# Mutating a nanobody against an actinomycete maleylpyruvate isomerase domain protein

The target was a mycothiol-dependent maleylpyruvate isomerase metal-binding domain-containing protein from Actinomycetota.

Target sequence, possibly a single domain: MTSQDDYVAASIIFGQQLMELADDEWFFSTPCPEWDVRTIVAHVILGEAMFVDLLKGGVIESFTDIDVSILGPNPIATWRGTAVAAIDVASQQEVETKKYEHPLGNIDGTTIIGLRVTENLVHASDIAQACGRRIELPNELADRCLDFWAPLTDALSASDMIGDPVMPPEDASPGIRLLCLMGREINFLP

Starting nanobody, numbered sequentially rather than by an antibody scheme: QVQLQESGGGLVQAGGSLRLSCAASGNISIIAMMGWYRQAPGKEREFVAGIGKRRTLYADSVKGRFTISRDNAKNTVYLQMNSLKPEDTAVYYCAALNRVTGELYWGQGTQVTVSS

A model of the two together, with the target as the first chain:
Amino acid sequence: MTSQDDYVAASIIFGQQLMELADDEWFFSTPCPEWDVRTIVAHVILGEAMFVDLLKGGVIESFTDIDVSILGPNPIATWRGTAVAAIDVASQQEVETKKYEHPLGNIDGTTIIGLRVTENLVHASDIAQACGRRIELPNELADRCLDFWAPLTDALSASDMIGDPVMPPEDASPGIRLLCLMGREINFLP
Amino acid sequence: QVQLQESGGGLVQAGGSLRLSCAASGNISIIAMMGWYRQAPGKEREFVAGIGKRRTLYADSVKGRFTISRDNAKNTVYLQMNSLKPEDTAVYYCAALNRVTGELYWGQGTQVTVSS
Repeated sequence: MTSQDDYVAASIIFGQQLMELADDEWFFSTPCPEWDVRTIVAHVILGEAMFVDLLKGGVIESFTDIDVSILGPNPIATWRGTAVAAIDVASQQEVETKKYEHPLGNIDGTTIIGLRVTENLVHASDIAQACGRRIELPNELADRCLDFWAPLTDALSASDMIGDPVMPPEDASPGIRLLCLMGREINFLP
Repeated sequence: QVQLQESGGGLVQAGGSLRLSCAASGNISIIAMMGWYRQAPGKEREFVAGIGKRRTLYADSVKGRFTISRDNAKNTVYLQMNSLKPEDTAVYYCAALNRVTGELYWGQGTQVTVSS
């Protein structure tokens, strides 16, 4: 299983949540403070576009605000376009080993893809939770995300950029453990 | 390898208070967050309260009555339990979250019994 295969799977999981949105649900508050569903989707679209630009030899510029107007008149079509483009550039063989100039440093494509996989999975869960739905992340995919983050946790824990995790339920699945490590409060009551 | 030692349990009348302590030792650097779970007879173990670097978390059933705090110098967390009710009767377990695996380390538990 390659990181590119995981990226495709994560994109599909996120896209499934978009396809299930009712018109009013786009305006629901999410587990992300001050973000509604529209803002999460715009955030993912922006991240995919920046990922495509970076892998094509561009430079990621700093962003300070999320502009939901990027969604346009057909947000699902906009997302689909960026997701397809991101999957296409991620599938290039050299991406796995090539180094890229990223805000986190000079890092390889596998690391950048792992960040995007996690973003898609966590935000798919955020959208589902905002809409009163439960999402089950595939165990093997979530385990690979946990393995991806393991060497990075020391660096991130020394920084104030990542918030605290939340305590999981006893016997939490890999998906729930991943979400909890990423600071997501999962409803533990029936 | 992390070891957790709880103390402070016991018997108390409804409306009373108890304070639990949990001291952590061993590989402290791997701990992302510490907290408390409880298990009443015949029920699943449930989350009570947790404390990390910048956040505290409470189960809805204890909000406003329980307060979690910590002393970083001693690697110790405390659970102040006020306005105790008979339904708070349980074995209380200290837990520490492994930052790498997302799994929990567990203490041995301390009994809290609230009589009516």

All structures and binding changes described here are a computational model's predictions, and none was measured.

## CDR2 and CDR3 side chains

The first variant combined K53R/V100L/E103R, and the predicted consequence for complex formation was a gain. In CDR2, K53 had made a salt bridge with target D160 and a backbone hydrogen bond to target D164, whereas R53 only brushed target S157 and D164. In CDR3, L100 rested against target A150 as the valine had. R103 still lay against target R177, now putting two positive charges close together.

Elsewhere, binder R55 gained a hydrogen bond to the backbone of target D164 and a salt bridge with target E185, while binder R54 and L97 lost their packing against target D160 and L181, respectively. The new R55 bonds may have outweighed the losses, but no single mutation could be credited. This variant became the baseline, meaning the best design so far and the one mutated next.

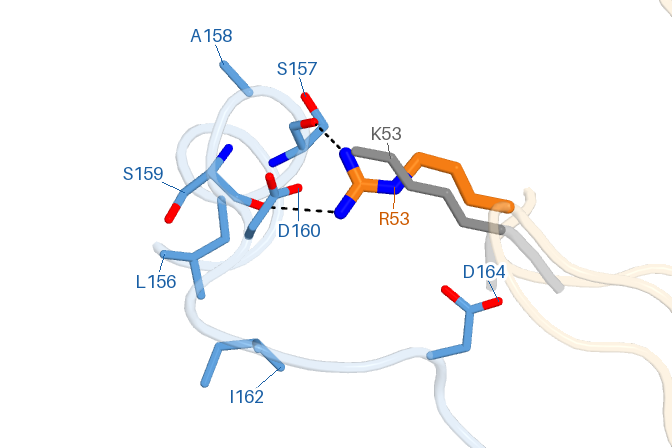
K53R, with the old side chain in gray, the new one in orange and target residues, including S157, D160 and D164, in blue. Each close-up shows one of several predicted models, with close polar atoms joined by dashes; the description keeps to bonds found in a majority of the models.

R99F, in CDR3, rendered the nanobody a far less potent binder in the prediction. The baseline's R99 formed a salt bridge with target D154, and with phenylalanine there the model could not place the binder reliably. A rigid, uncharged ring can neither pair with aspartate nor bend like an arginine chain, so either charge or shape could have been responsible. The mutation was dropped.

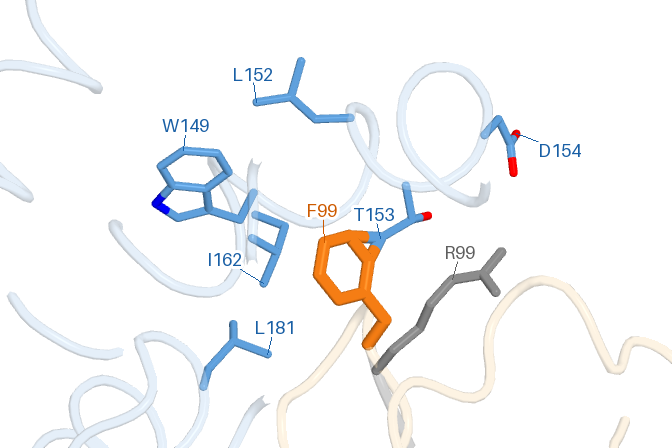
R99F beside target W149, T153 and D154.

R53H yielded a binder predicted to grip the target about as firmly as the baseline did. R53 had only grazed target S157 and D164, while H53 made a backbone hydrogen bond to target D164. Lysine had made that bond too, so it was not particular to histidine, and regaining it brought no clear benefit. The baseline kept R53.

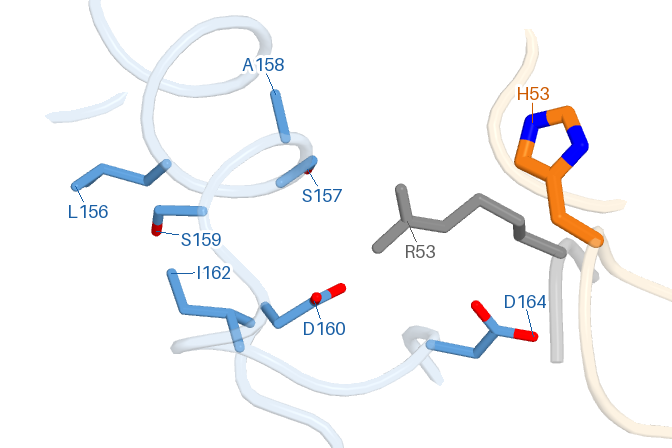
R53H with the target stretch from L156 to D164.

## Glycines near target M167 and P168

For G35Y, in CDR1, the computed effect on complex formation was a large loss. G35 had been in marginal contact with target M167, and the tyrosine variant had no dependable bound structure. Glycine has no side chain, so a position like this can look unused when there is simply no room. Binder M33, Y37 and F47 already surrounded that methionine, and another ring probably overcrowded the site. G35 stayed.

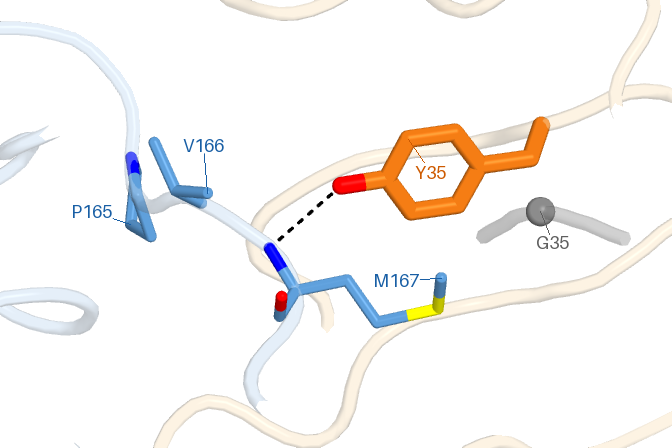
G35Y next to target P165, V166 and M167.

G102W, in CDR3, made the nanobody much less potent at binding, according to the model. The glycine had lightly touched target P168, R177 and L181. No trustworthy pose emerged with tryptophan, so its contacts were unknown. The indole may have been too large for the gap, or the loop may have needed a backbone shape that glycine adopts easily. The baseline was unchanged.

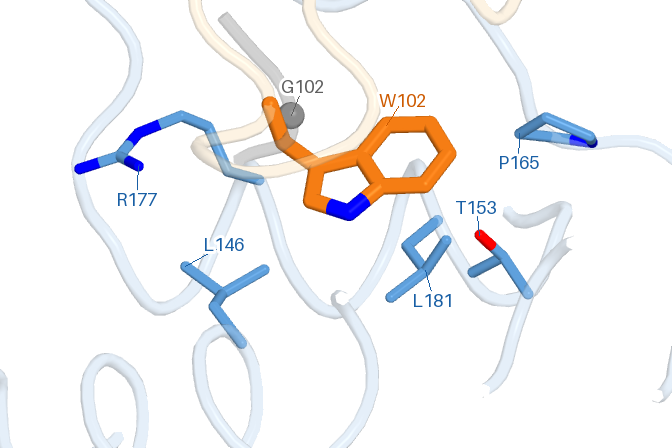
G102W among target L146, P165, R177 and L181.

G50L, in CDR2, gave a binder expected to hold the target far less firmly than the baseline. Like binder G35, G50 had only just reached target M167, and again the variant could not be docked with confidence. Leucine ordinarily suits a methionine neighbor, which suggested a problem of space more than chemistry. The glycine was retained.

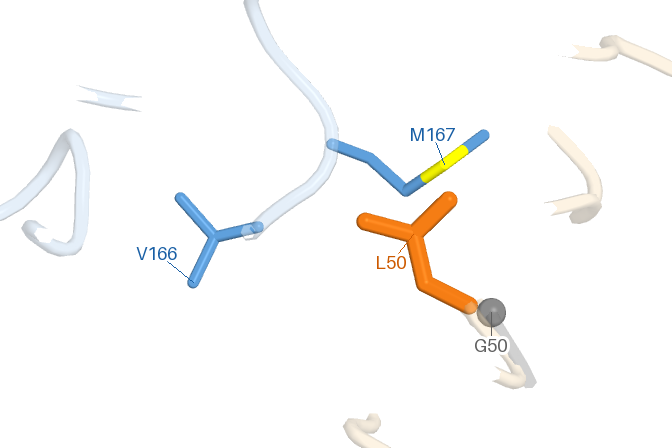
G50L laid onto the earlier design's pose, with target V166 and M167.

## CDR3 against the target's helices

R103Y came with a large predicted loss in complex formation. R103 had packed against target R177 despite their like charges, and the tyrosine variant left the binding arrangement uncertain. In principle, tyrosine removes that repulsion and offers a ring for the target arginine to stack on, so the contacts did not explain this result. R103 remained.

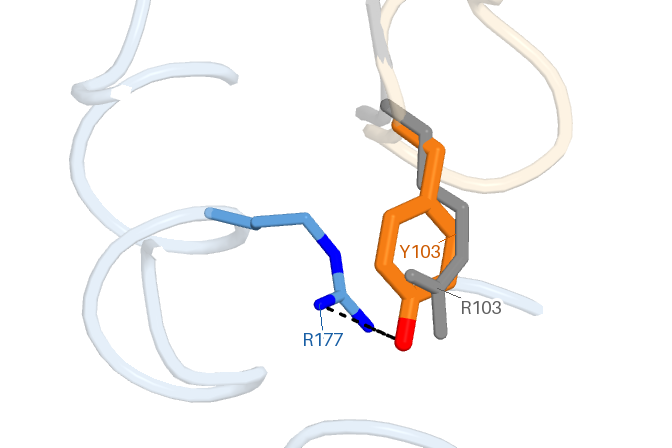
R103Y opposite target R177.

R99I rendered the binder more potent in the model. The salt bridge from R99 to target D154 gave way to packing of I99 against target T153, on a helix. Binder F47 also gained contacts with target N187 and F188, and binder R55 with target V166.

The salt bridge was therefore dispensable, and shape became the likelier explanation for R99F. A compact, branched side chain may have fitted the helix where a ring could not, letting the rest of the nanobody settle closer. I99 entered the baseline.

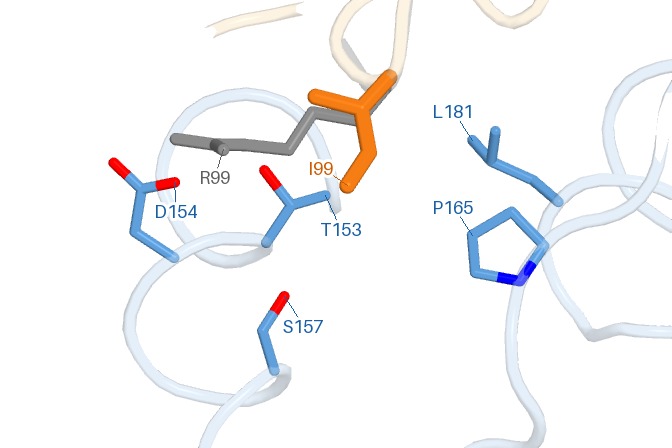
R99I near target T153, D154 and S157.

## CDR2 and CDR3 around the target's D164 to P168 loop

R53L produced a binder whose modelled grip was much weaker than the baseline's. By now R53 only skimmed target S157, yet the leucine variant had no reliable pose. So faint a contact did not account for the loss. Lysine, arginine and histidine had all been tolerated in earlier backgrounds, so the position may have favored a polar side chain near the target's serines and aspartates. The mutation was discarded.

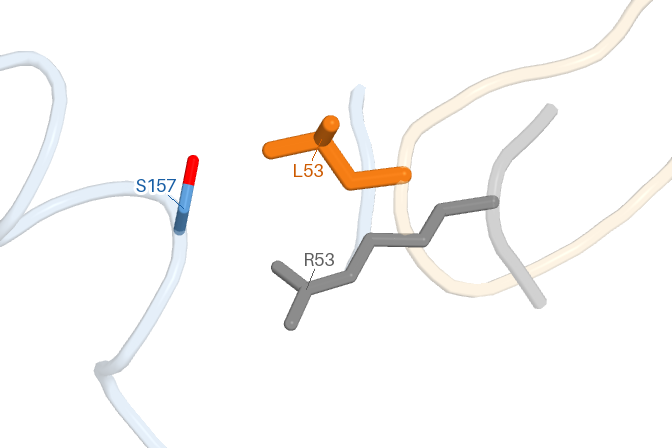
R53L alongside target S157.

With L57R, in CDR2, the predicted result for complex formation was a steep loss. L57 had packed against target V166 and F188, and the model found no convincing placement for the arginine variant. Valine and phenylalanine form a greasy patch that suits leucine, and pushing a charged group into it would probably cost hydration with little in return. L57 was kept.

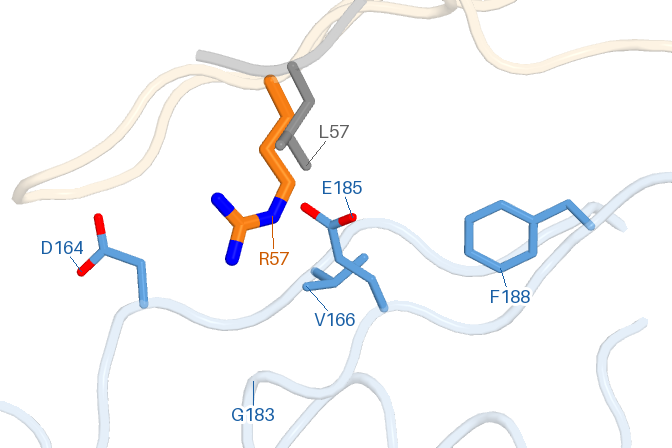
L57R with target D164, V166, E185 and F188.

The CDR3 combination L97I/T101I/L104I made the binder far less potent in the calculation. In the baseline, L97 lay against target P165, V166 and P168, T101 made a backbone hydrogen bond to target R177, and L104 rested on target P168. The variant's pose was too uncertain to read new contacts from. Isoleucine branches closer to the backbone than leucine, which could have spoiled the fit on the prolines, but this variant alone could not separate the three mutations. None was carried forward.

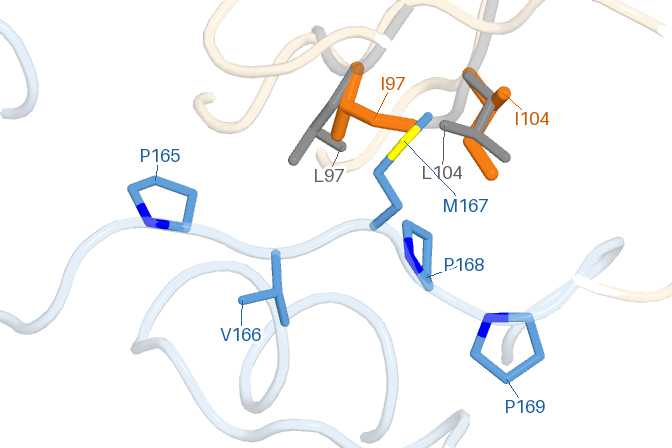
L97I and L104I laid onto the earlier design's pose, with target P165 through P169.

L104I alone yielded a binder predicted to grip far less firmly than the baseline. L104 had sat against target P168, and with isoleucine no well-defined complex emerged. This mutation was thus enough to cause a large loss, although that did not show L97I or T101I to be harmless. The two side chains are isomers of similar hydrophobicity, so the position of the branch probably mattered, either for packing or for loop shape. L104 stayed.

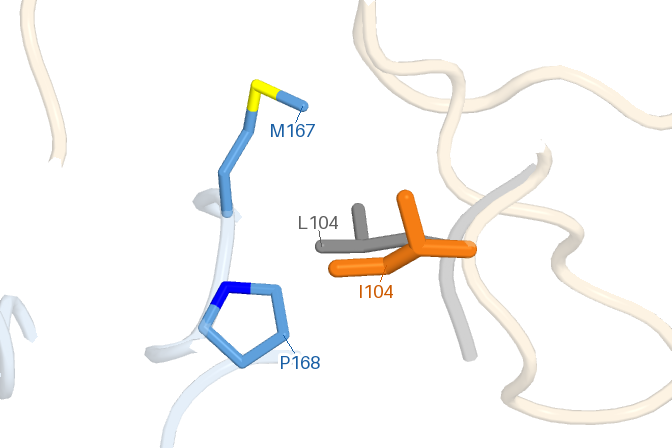
L104I superimposed on the earlier design's pose, beside target M167 and P168.

For T101N, the computed consequence for complex formation was a gain. N101 kept the backbone hydrogen bond to target R177 that threonine had made, and the only added contact was between binder L97 and target M167. The contacts at position 101 thus offered no explanation. Asparagine lacks threonine's beta branch and is comfortable in turns, so it may have eased CDR3 into a better fit. N101 joined the baseline.

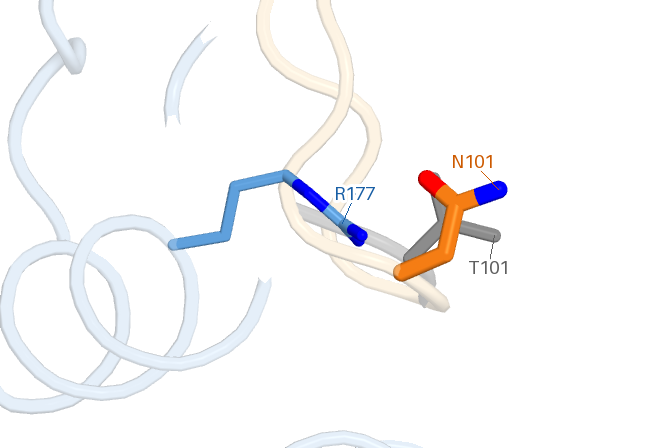
T101N next to target R177.

L57R, tried again with N101 in place, left the binder much less potent in the prediction. The leucine had still been packed against target V166 and F188, and once more the arginine variant could not be positioned with any certainty. Even the nearby target E185, a possible salt-bridge partner, apparently did not compensate for a charge on this patch. The baseline did not change.

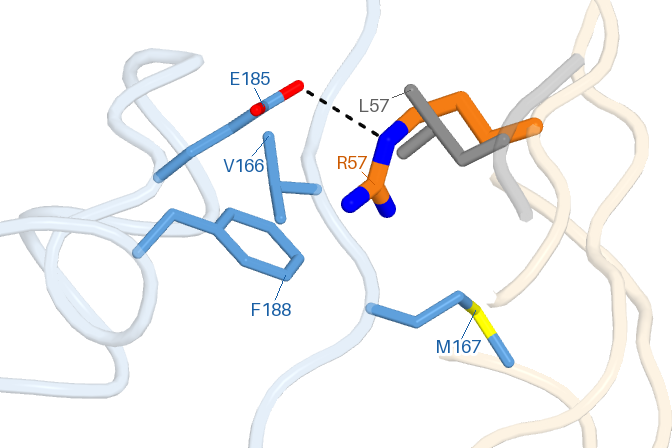
L57R near target V166, M167, E185 and F188.

L57A gave a binder with a far looser predicted hold than the baseline. Where leucine had reached target V166 and F188, alanine made no consistent contact. Binder F47 also lost target N187 and F188, and binder R55 lost target V166, while binder M33 gained packing on target P165.

Alanine adds neither charge nor bulk, so together with L57R this suggested that leucine's hydrophobic packing was itself valuable and helped keep neighboring contacts in place. L57 was retained.

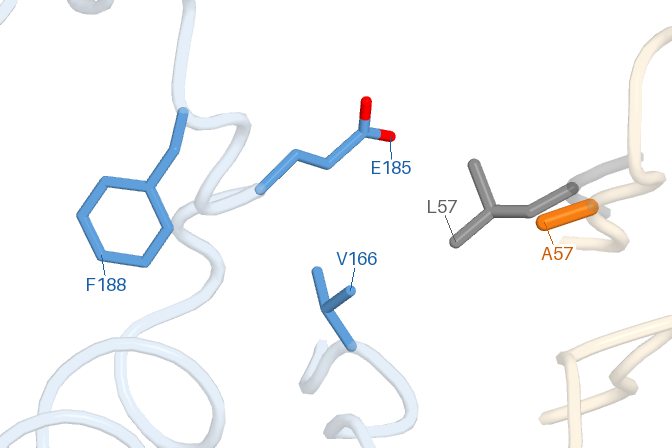
L57A facing target V166, E185 and F188.

R103P brought a heavy loss in modelled complex formation. It removed the arginine that lay against target R177, and no credible bound arrangement resulted. Proline restricts the backbone and may have distorted CDR3, but that would not explain the earlier loss with tyrosine. One inference covering both was that the position preferred a flexible, charged side chain, as the original glutamate also was. R103 stayed despite the like charges.

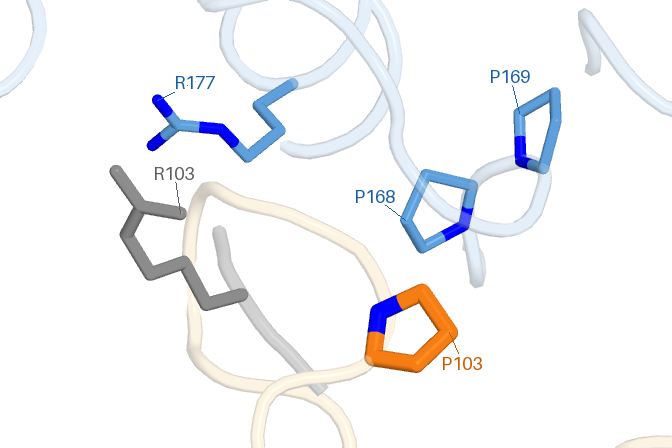
R103P laid onto the earlier design's pose, with target P168, P169 and R177.

M33A, in CDR1, rendered the nanobody a more potent binder by prediction. M33 had packed against target V166 and M167, whereas A33 only grazed target P165 and M167. Binder R53 gained a backbone hydrogen bond to target D164, and binder L57 and L97 gained packing on target E185 and L181, respectively. In exchange, binder R54 lost a salt bridge with target D164, and binder R55 and L97 both lost packing on target V166.

Trimming the methionine may have let the target loop seat more comfortably, which would agree with the losses from adding bulk at binder positions 35 and 50. A33 went into the baseline.

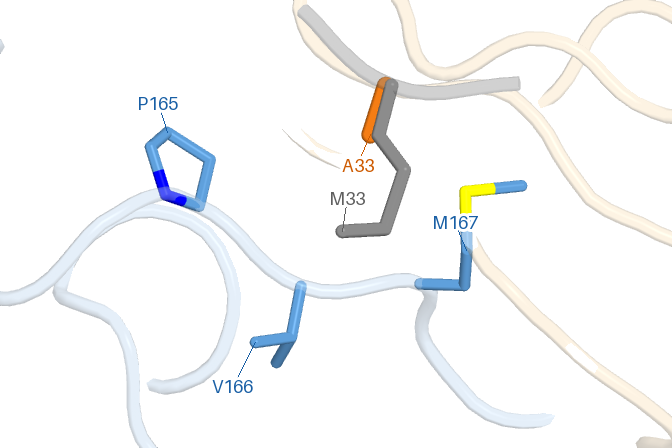
M33A beside target P165, V166 and M167.

R55Y/G102S/L104P yielded a binder computed to grip much less firmly than the baseline. R55 had hydrogen-bonded to the backbones of target D164 and G183, packed against that aspartate and formed a salt bridge with target E185. G102 had sat just within reach of target P168, R177 and L181, and L104 had covered target M167 and P168.

The model could not settle on a pose for this variant. Tyrosine cannot reproduce arginine's charge and multiple hydrogen bonds, and serine and proline could each have reshaped CDR3, so the loss could not be assigned to one mutation. All three were dropped.

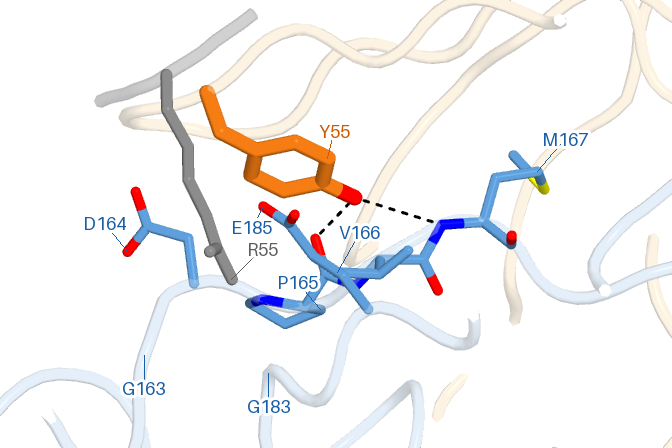
R55Y with target D164, V166, G183 and E185.

## The interface this target favored

The best design carried M33A/K53R/R99I/V100L/T101N/E103R. It was predicted to bind far better than the starting nanobody, and its interface was modelled with confidence.

Final sequence: QVQLQESGGGLVQAGGSLRLSCAASGNISIIAAMGWYRQAPGKEREFVAGIGRRRTLYADSVKGRFTISRDNAKNTVYLQMNSLKPEDTAVYYCAALNILNGRLYWGQGTQVTVSS

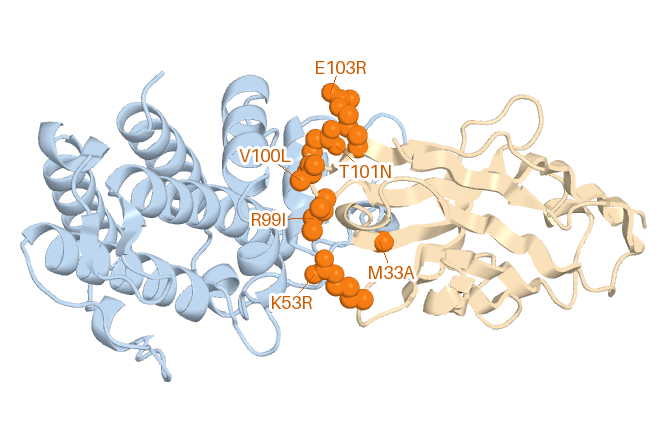
The whole final complex, with the target in pale blue, the binder in pale orange and the side chains that differ from the start as orange spheres.

The predictions favored a closely fitted hydrophobic surface around target P165 to P168, supplied by binder A32, Y37, F47, L57, L97 and L104. The clearest preferences were for leucine at binder position 57, against target V166 and F188, and at 104, against target M167 and P168. Small residues were favored alongside them: alanine at binder position 33 and glycine at 35, 50 and 102.

Polar contacts bordered this core. The backbone of binder R53 and R54 bonded to target D164, binder R55 linked target D164, G183 and E185, and framework R45 paired with target E170, on which binder W106 also packed. Against the target's helices, the best design placed aliphatic I99 on target T153 and L156 and aliphatic L100 on target A150, although V100L was never tested alone. The model preferred asparagine to threonine at binder position 101, and arginine to tyrosine or proline at 103.

The predictions argued against extra bulk near target M167, an aromatic ring at binder position 99 or 102, leucine in place of a polar residue at 53, a charged or shortened side chain at 57, and even the conservative switch to isoleucine at 104.